The starting design is a 76-residue helical minibinder against a DUF433 domain-containing protein from Burkholderiales.

Target sequence, possibly one domain of the protein: MSQRHSLVGTGLYRIPRAAQLVGADVRSVRRWLKGYSRQTASGTSVTQPLWLLQYSDDEEIGGDYVLGFKDLMELRMVTQLIRQGVSLQAVRATIEVARKDLGPYPLQSKRFLTDGKRIFMDMVGVSAQDRKLVDVRRRQYVFDRIIRPALKDQIDFDGNGQPLRWFPLPRKRLIVIDPCRQFGHPIIERTGVPTITVQQSYVAEKGALDFVSRLWRATPQEVMAAVEFEQRVAA

Starting binder: MSKLEKAFKKYLKDAKEAIDDPKKFLKATVDFMRKILNILDNDDLSEEEKELFRELRDAGITILLLHQLIMELKKD

Folding the sequences together gives this model.
Amino acid sequence: MSQRHSLVGTGLYRIPRAAQLVGADVRSVRRWLKGYSRQTASGTSVTQPLWLLQYSDDEEIGGDYVLGFKDLMELRMVTQLIRQGVSLQAVRATIEVARKDLGPYPLQSKRFLTDGKRIFMDMVGVSAQDRKLVDVRRRQYVFDRIIRPALKDQIDFDGNGQPLRWFPLPRKRLIVIDPCRQFGHPIIERTGVPTITVQQSYVAEKGALDFVSRLWRATPQEVMAAVEFEQRVAA
Amino acid sequence: MSKLEKAFKKYLKDAKEAIDDPKKFLKATVDFMRKILNILDNDDLSEEEKELFRELRDAGITILLLHQLIMELKKD
Repeated sequence: MSQRHSLVGTGLYRIPRAAQLVGADVRSVRRWLKGYSRQTASGTSVTQPLWLLQYSDDEEIGGDYVLGFKDLMELRMVTQLIRQGVSLQAVRATIEVARKDLGPYPLQSKRFLTDGKRIFMDMVGVSAQDRKLVDVRRRQYVFDRIIRPALKDQIDFDGNGQPLRWFPLPRKRLIVIDPCRQFGHPIIERTGVPTITVQQSYVAEKGALDFVSRLWRATPQEVMAAVEFEQRVAA
Repeated sequence: MSKLEKAFKKYLKDAKEAIDDPKKFLKATVDFMRKILNILDNDDLSEEEKELFRELRDAGITILLLHQLIMELKKD
């Protein structure tokens, strides 16, 4: 099904920045989203991408090198699962099965919390015979303590259960990632100023907080939240 | 408006020279926005004129974002 959207409302992220934002290794993200080949005794083995990127049919913007917000949010969920020891095979199986009912980006859907739990439990159980996740209690822990909070506590959803925007700081709404604002780059929620711009000007002005606050019409707290956010994601 | 014209001409020159250097481009753009702030503080402006200068400051944010995206896309 073709997607109909503009750059505003879709978001625009290069893979290195997307990996920073979700806390993933860049090389892993490239493998997950572009696929890869390797040589075997019988020839070349090809592993397919986990899903079709939002911009893959747009030759002007660059297909496989650029992500939209839906790609970013799905990548965020994949990253959380991989960190908890879910195999890539199980993630792929979960996405493939869940796509039928939850759409092309099923892990980020609010409905994943209800309709996707059984699919997750089944696909991980089958795929993880010799892994940390064979235990049903461990699988429930991952879903209830990692997946559920990642969706429930930081995401505003639309009426269809799809993410509208992401608040990447726990318990704080000062910083937002919203594809309708500044091409989806992290911004100070109240003012719309990109966090990277705030951080770079803060460094260039040698930490002159009062000036940077005034320059961007942001409170000192908002400036420091942006600076600390950028330091965290760069680490 | 003469102050704005001088500031804009200097910005265009500095930005052109800095187009391939993200740090210098950031500095040039922030320096221009600083001059806009000084005009907003020190000149007797109508509300319509103040809104124009606020829009010019906000354009600096967009310019910096687009420049960053262009520089990142050129690396790939």

All structures and outcomes described here are computed predictions, plausible but not verified by measurement. Residues belong to the binder unless marked as the target's.

The binder rests on the target with its second and third helices. On helix 2, V30, M33 and L37 gather around target L215, while R34 and D41 form salt bridges with target E205 and R214, respectively. On helix 3, I61 and L64 meet target W216, and L65 lies against the target loop holding Q182, F183 and H185. R54 and R57 sit near target R217, which shares their positive charge, and the C-terminal end reaches target R14. This design is the first incumbent, the best so far, from which a variant is made and against which it is judged.

## Step 1: Q68V and L69M

The Q68V/L69M variant is predicted to bind worse. On helix 3 of the incumbent, Q68 rests against target I196, and L69 grazes target L12 and H185. The variant cannot be placed reliably, so its contacts offer no explanation, and neither mutation is kept.

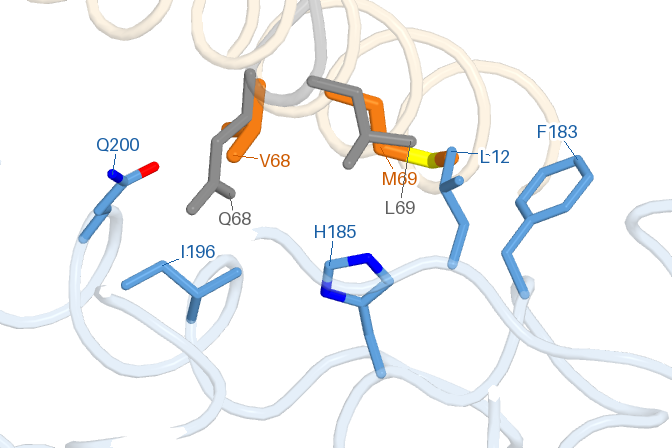
Q68V and L69M near target L12, H185 and I196, with old side chains in gray, new ones in orange and target residues in blue. In every panel, a dashed line is a polar contact in that particular model; the description keeps to bonds found in a majority of the models.

## Step 2: D41I and D76N

With D41I and D76N, modelled binding drops. Each mutation removes an acid from a salt bridge: D41 pairs with target R214, and the terminal D76 with target R14. The lost charge pairing may be the cost, but the variant's pose is uncertain and the two effects cannot be separated. The incumbent stays.

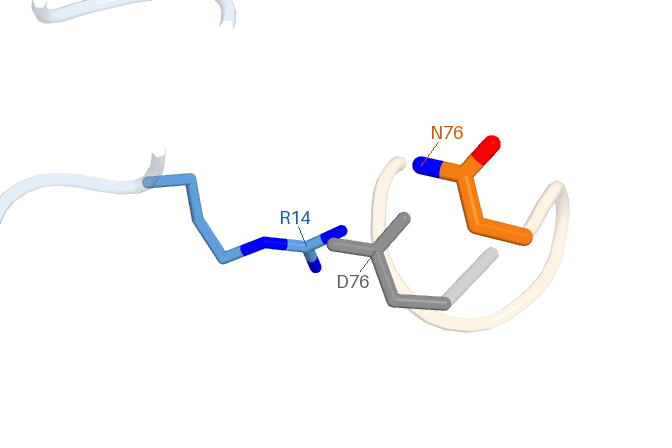
D76N beside target R14.

## Step 3: R57V and Q68A

The computed verdict on R57V with Q68A is worsened binding. Valine removes a positive charge near target R217, but both mutations also shorten side chains that touch the target, R57 at target R217 and Q68 at target I196. Lost packing may outweigh any relief of repulsion, though there is no dependable pose to check. Both are dropped.

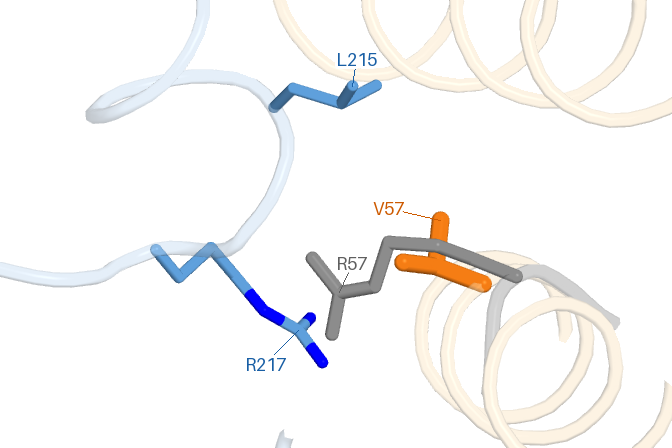
R57V with target L215 and R217.

## Step 4: R34I and L64R

R34I with L64R greatly weakens predicted binding. Isoleucine cannot maintain the salt bridge from R34 to target E205, and arginine puts a long, charged side chain where L64 meets target W216. Either could be responsible, as the variant has no well-defined placement. The starting design remains the incumbent.

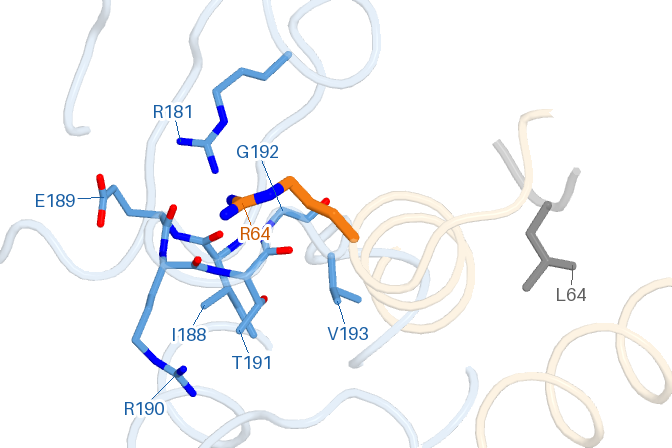
L64R laid onto the incumbent's pose, near target R181 and the stretch from I188 to V193.

## Step 5: L64Q and Q68T

Predicted binding for the L64Q/Q68T variant is far stronger than for the incumbent. Q64 gives up the leucine's contact with target W216 and only brushes target T197 and Q200. T68 still meets target I196 and adds a hydrogen bond to target Q200, a mixed setting that suits threonine's methyl and hydroxyl groups.

The binder also shifts. L37 reaches target R217, R57 hydrogen-bonds to the backbone of target W216, and T62 bonds to target Q182. R54 moves clear of target R217, while the R34 and D41 salt bridges break. The gain plausibly comes from this new seating, though neither mutation can be credited alone. The variant becomes the incumbent.

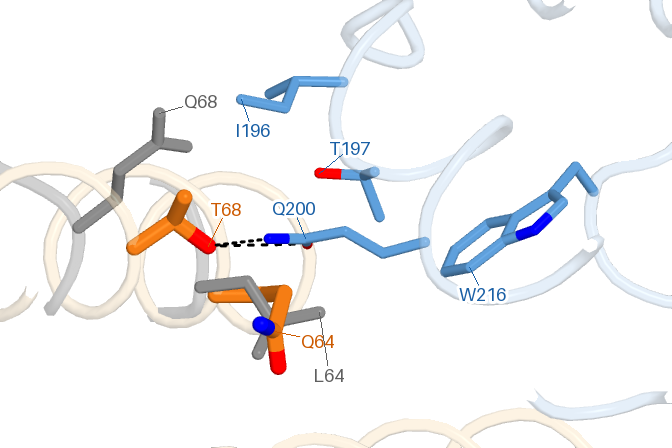
L64Q and Q68T with target I196, T197, Q200 and W216.

## Step 6: L26T

The L26T variant is expected to bind far worse. On helix 2, threonine retains the leucine's contact with target Q200 and adds a hydrogen bond to it, but the binder moves. The original R34 and D41 salt bridges return, while V30 leaves target F211, L37 leaves target R217, and R57 loses its bond to target W216. The added polar contacts apparently do not make up for the altered seating, and L26 stays.

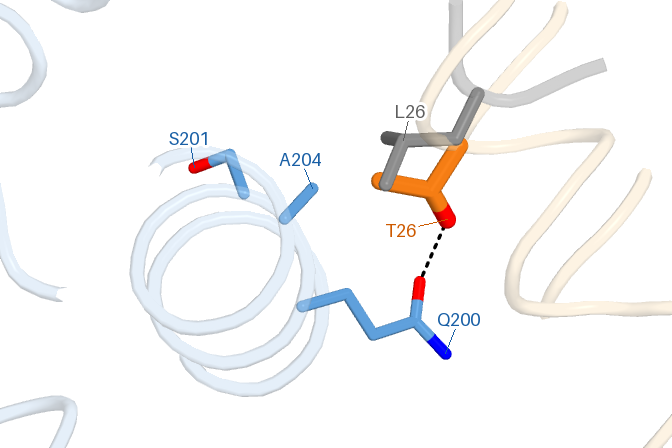
L26T with target Q200, S201 and A204.

## Step 7: L40Y

With L40Y, modelled binding rises. Leucine and tyrosine alike only skim target R217 from helix 2, and elsewhere L65 loses touch with target H185. These contacts do not explain the gain. Y40 is carried into the new incumbent.

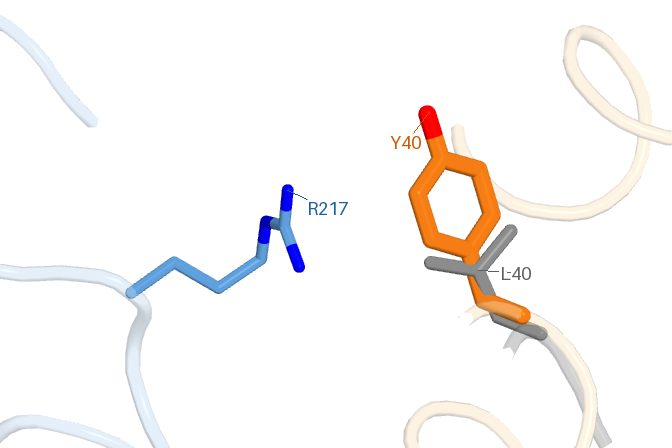
L40Y beside target R217.

## Step 8: D41P and L66V

For D41P with L66V, the computed verdict is much poorer binding. D41 by now makes only marginal contact with target R217, and proline makes no lasting contact. On helix 3, L66 rests on target F183, which the shorter valine hardly reaches. Looser packing could contribute, as could proline's tendency to disrupt a helix. Neither is kept.

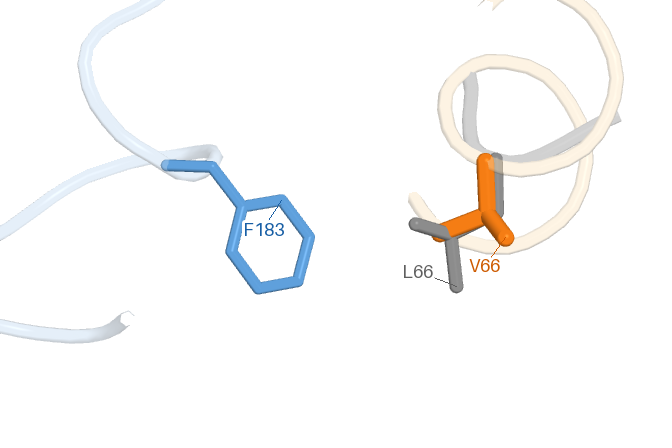
L66V beside target F183.

## Step 9: L65F

L65F sharply weakens predicted binding. Phenylalanine keeps the leucine's contacts with target Q182 and P194 and adds target H185. However, I61 comes off target P194, and R57 loses its bond to target W216 and again sits near the like charge of target R217. The ring seems too bulky to fit without disturbing the neighbouring contacts, and L65 stays.

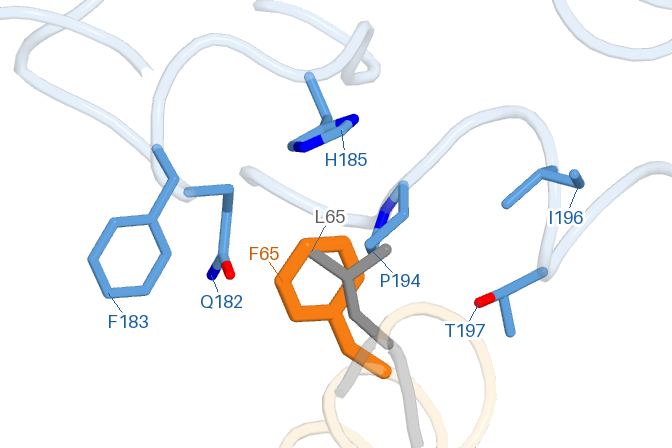
L65F among target Q182, F183, H185 and P194.

## Step 10: L65K and T68M

Modelled binding for the L65K/T68M variant is weaker than for the incumbent. Lysine still lies against target Q182 and P194, presumably through its hydrocarbon stem. Methionine trades the hydrogen bond to target Q200 for contact with target H185, P194 and I196. The binder shifts, taking M33 off target W216 and L37 off target L215 and R217, so the extra packing may come at the expense of helix 2. The incumbent stands.

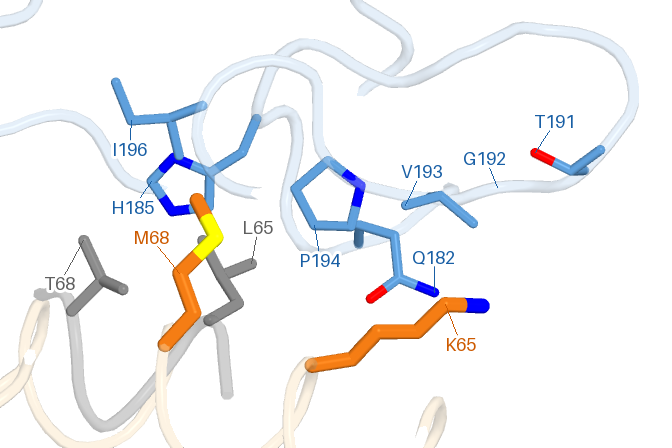
L65K and T68M with target Q182, H185, P194 and I196.

## Step 11: L37N and Y40D

The L37N/Y40D variant is predicted to bind better. Where L37 simply rests against target L215 and R217, asparagine hydrogen-bonds to the backbone of the first and also bonds to the second. D40 replaces the tyrosine's glancing contact with a salt bridge to target R217, and R57 gains a bond to the backbone of target T191. Polar partners appear to suit this charged patch, although each mutation's share is unknown. Both join the incumbent.

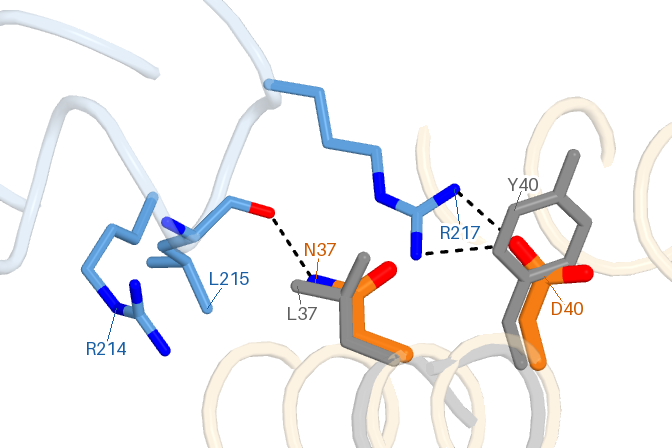
L37N and Y40D with target R214, L215 and R217.

## Step 12: L65S and T68Q

With L65S and T68Q, computed binding falls steeply. Serine is probably too small to cover target Q182 and P194 as leucine does, and restoring Q68 removes the threonine that bonds to target Q200. No trustworthy pose emerges to test either idea, and the pair is dropped.

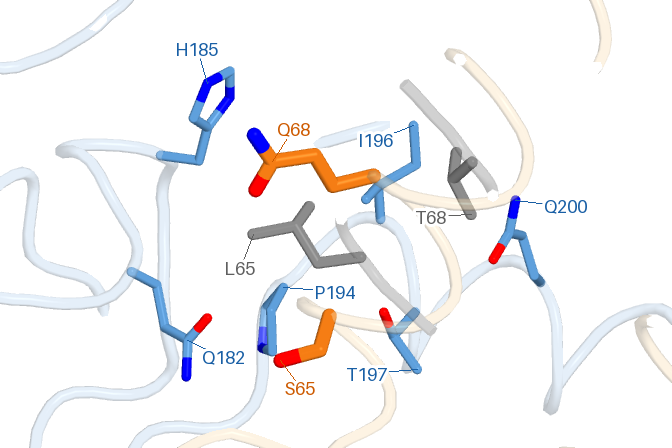
L65S and T68Q laid onto the incumbent's pose, with target Q182, P194, I196 and Q200.

## Step 13: V30I

The predicted verdict on V30I is roughly steady binding. Valine and isoleucine both sit against target F211 and L215, so this helix 2 site seems to accept an extra carbon without profiting from it. The incumbent keeps V30.

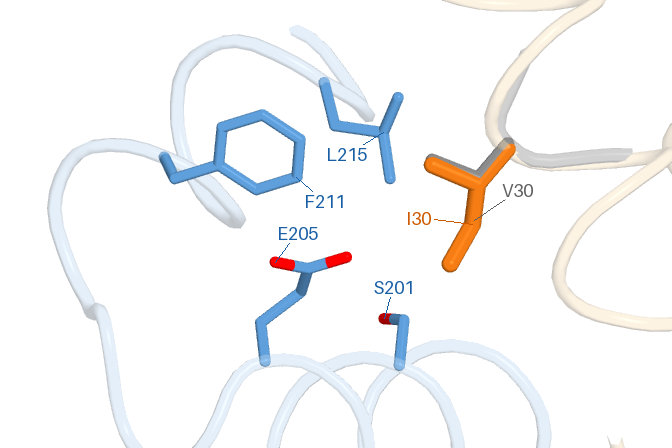
V30I with target S201, E205, F211 and L215.

## Step 14: N37F and L65E

N37F with L65E severely weakens modelled binding. The phenylalanine side chain cannot form the hydrogen bonds that N37 makes to target L215 and R217, and glutamate brings a charge to the spot where leucine covers target P194. Both are plausible costs, but the variant's placement is unresolved. Neither is carried forward.

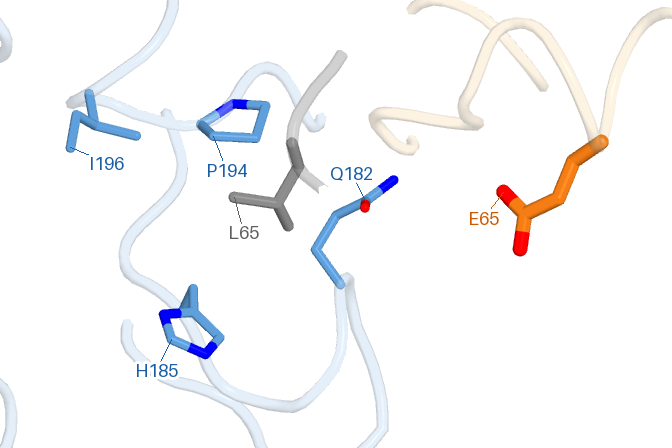
L65E laid onto the incumbent's pose, with target Q182, H185, P194 and I196.

## Step 15: L65Q

Expected binding for the L65Q variant is far weaker than for the incumbent. Leucine lies against target Q182 and P194, whereas glutamine finds no stable partner. The binder shifts, breaking the bonds from R57 to target T191 and from T68 to target Q200. This single mutation suggests that the nonpolar L65 helps hold helix 3 where those bonds can form. Leucine stays.

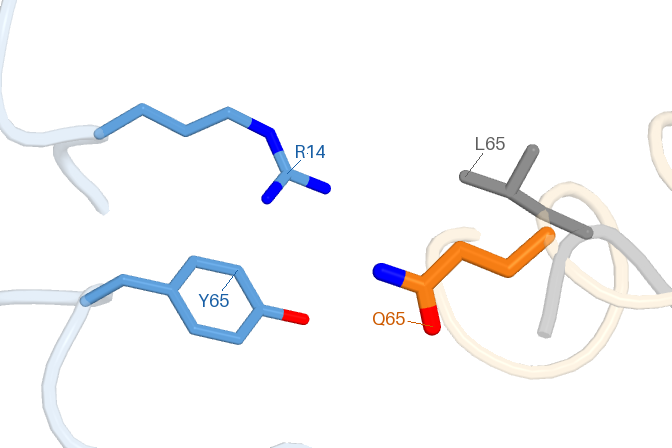
L65Q, with the old binder laid onto the new pose and the target's R14 and Y65 drawn.

## Step 16: M33V and N37L

The M33V/N37L variant is predicted to bind far worse. Valine lacks the reach of M33, which spans target L215 and W216, and leucine cannot make the side-chain hydrogen bonds of N37. Earlier incumbents tolerate L37, which casts suspicion on M33V, but that mutation is not tested alone and the pose is uncertain. The incumbent is unchanged.

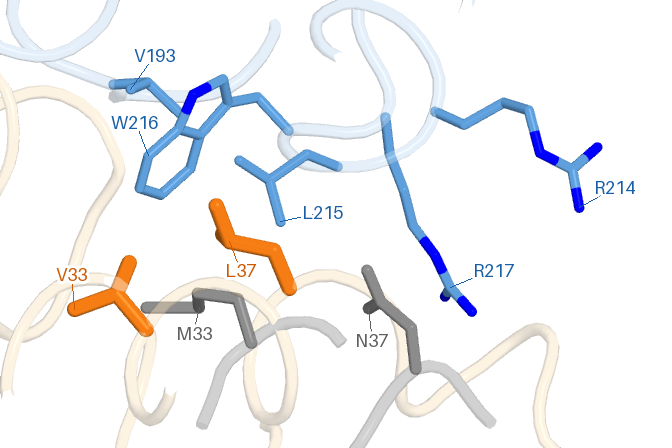
M33V and N37L laid onto the incumbent's pose, with target L215, W216 and R217.

## The resulting design

The best design overall is the step 11 variant: MSKLEKAFKKYLKDAKEAIDDPKKFLKATVDFMRKINNIDDNDDLSEEEKELFRELRDAGITIQLLHTLIMELKKD

It differs from the start by L37N, L40D, L64Q and Q68T. Its interface is modelled with confidence, and its predicted binding is far better than that of the starting design.

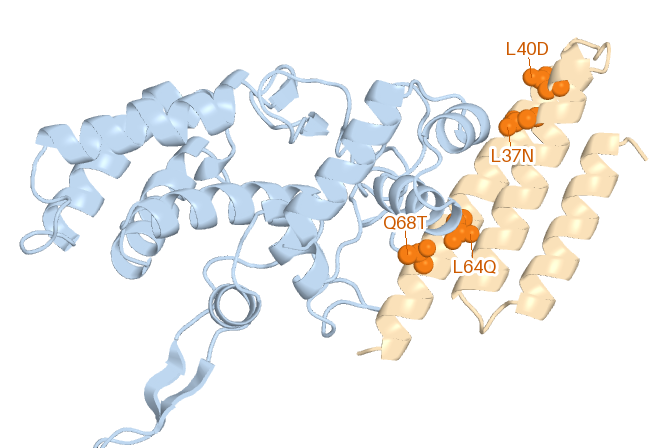
The whole final complex, with the target in pale blue, the binder in pale orange and side chains that differ from the start as orange spheres.

## What this target wants

On helix 2, the predictions favor nonpolar side chains followed by a polar patch. L26 sits against target Q200, valine or isoleucine at 30 against target F211 and L215, and M33 across target L215 and W216. N37, D40 and D41 then supply a hydrogen bond and negative charge to target R217.

On helix 3, they favor leucine at 65, against target Q182 and P194, and the pairing of Q64 with T68, which bonds to target Q200. I61, L66 and L69 add nonpolar packing, R57 bonds to the target backbone, and T62 bonds to target Q182. Beyond the helix, D76 pairs with target R14.

The clearest things to avoid are threonine at 26 and phenylalanine or glutamine at 65, each costly alone in the predictions. Small or charged residues at 65, arginine at 64, proline at 41 and valine at 33 or 66 are suspect, but appear only in double mutants. An added contact is best judged by its effect on the whole interface, since several variants gain a salt bridge or hydrogen bond and still lose predicted binding.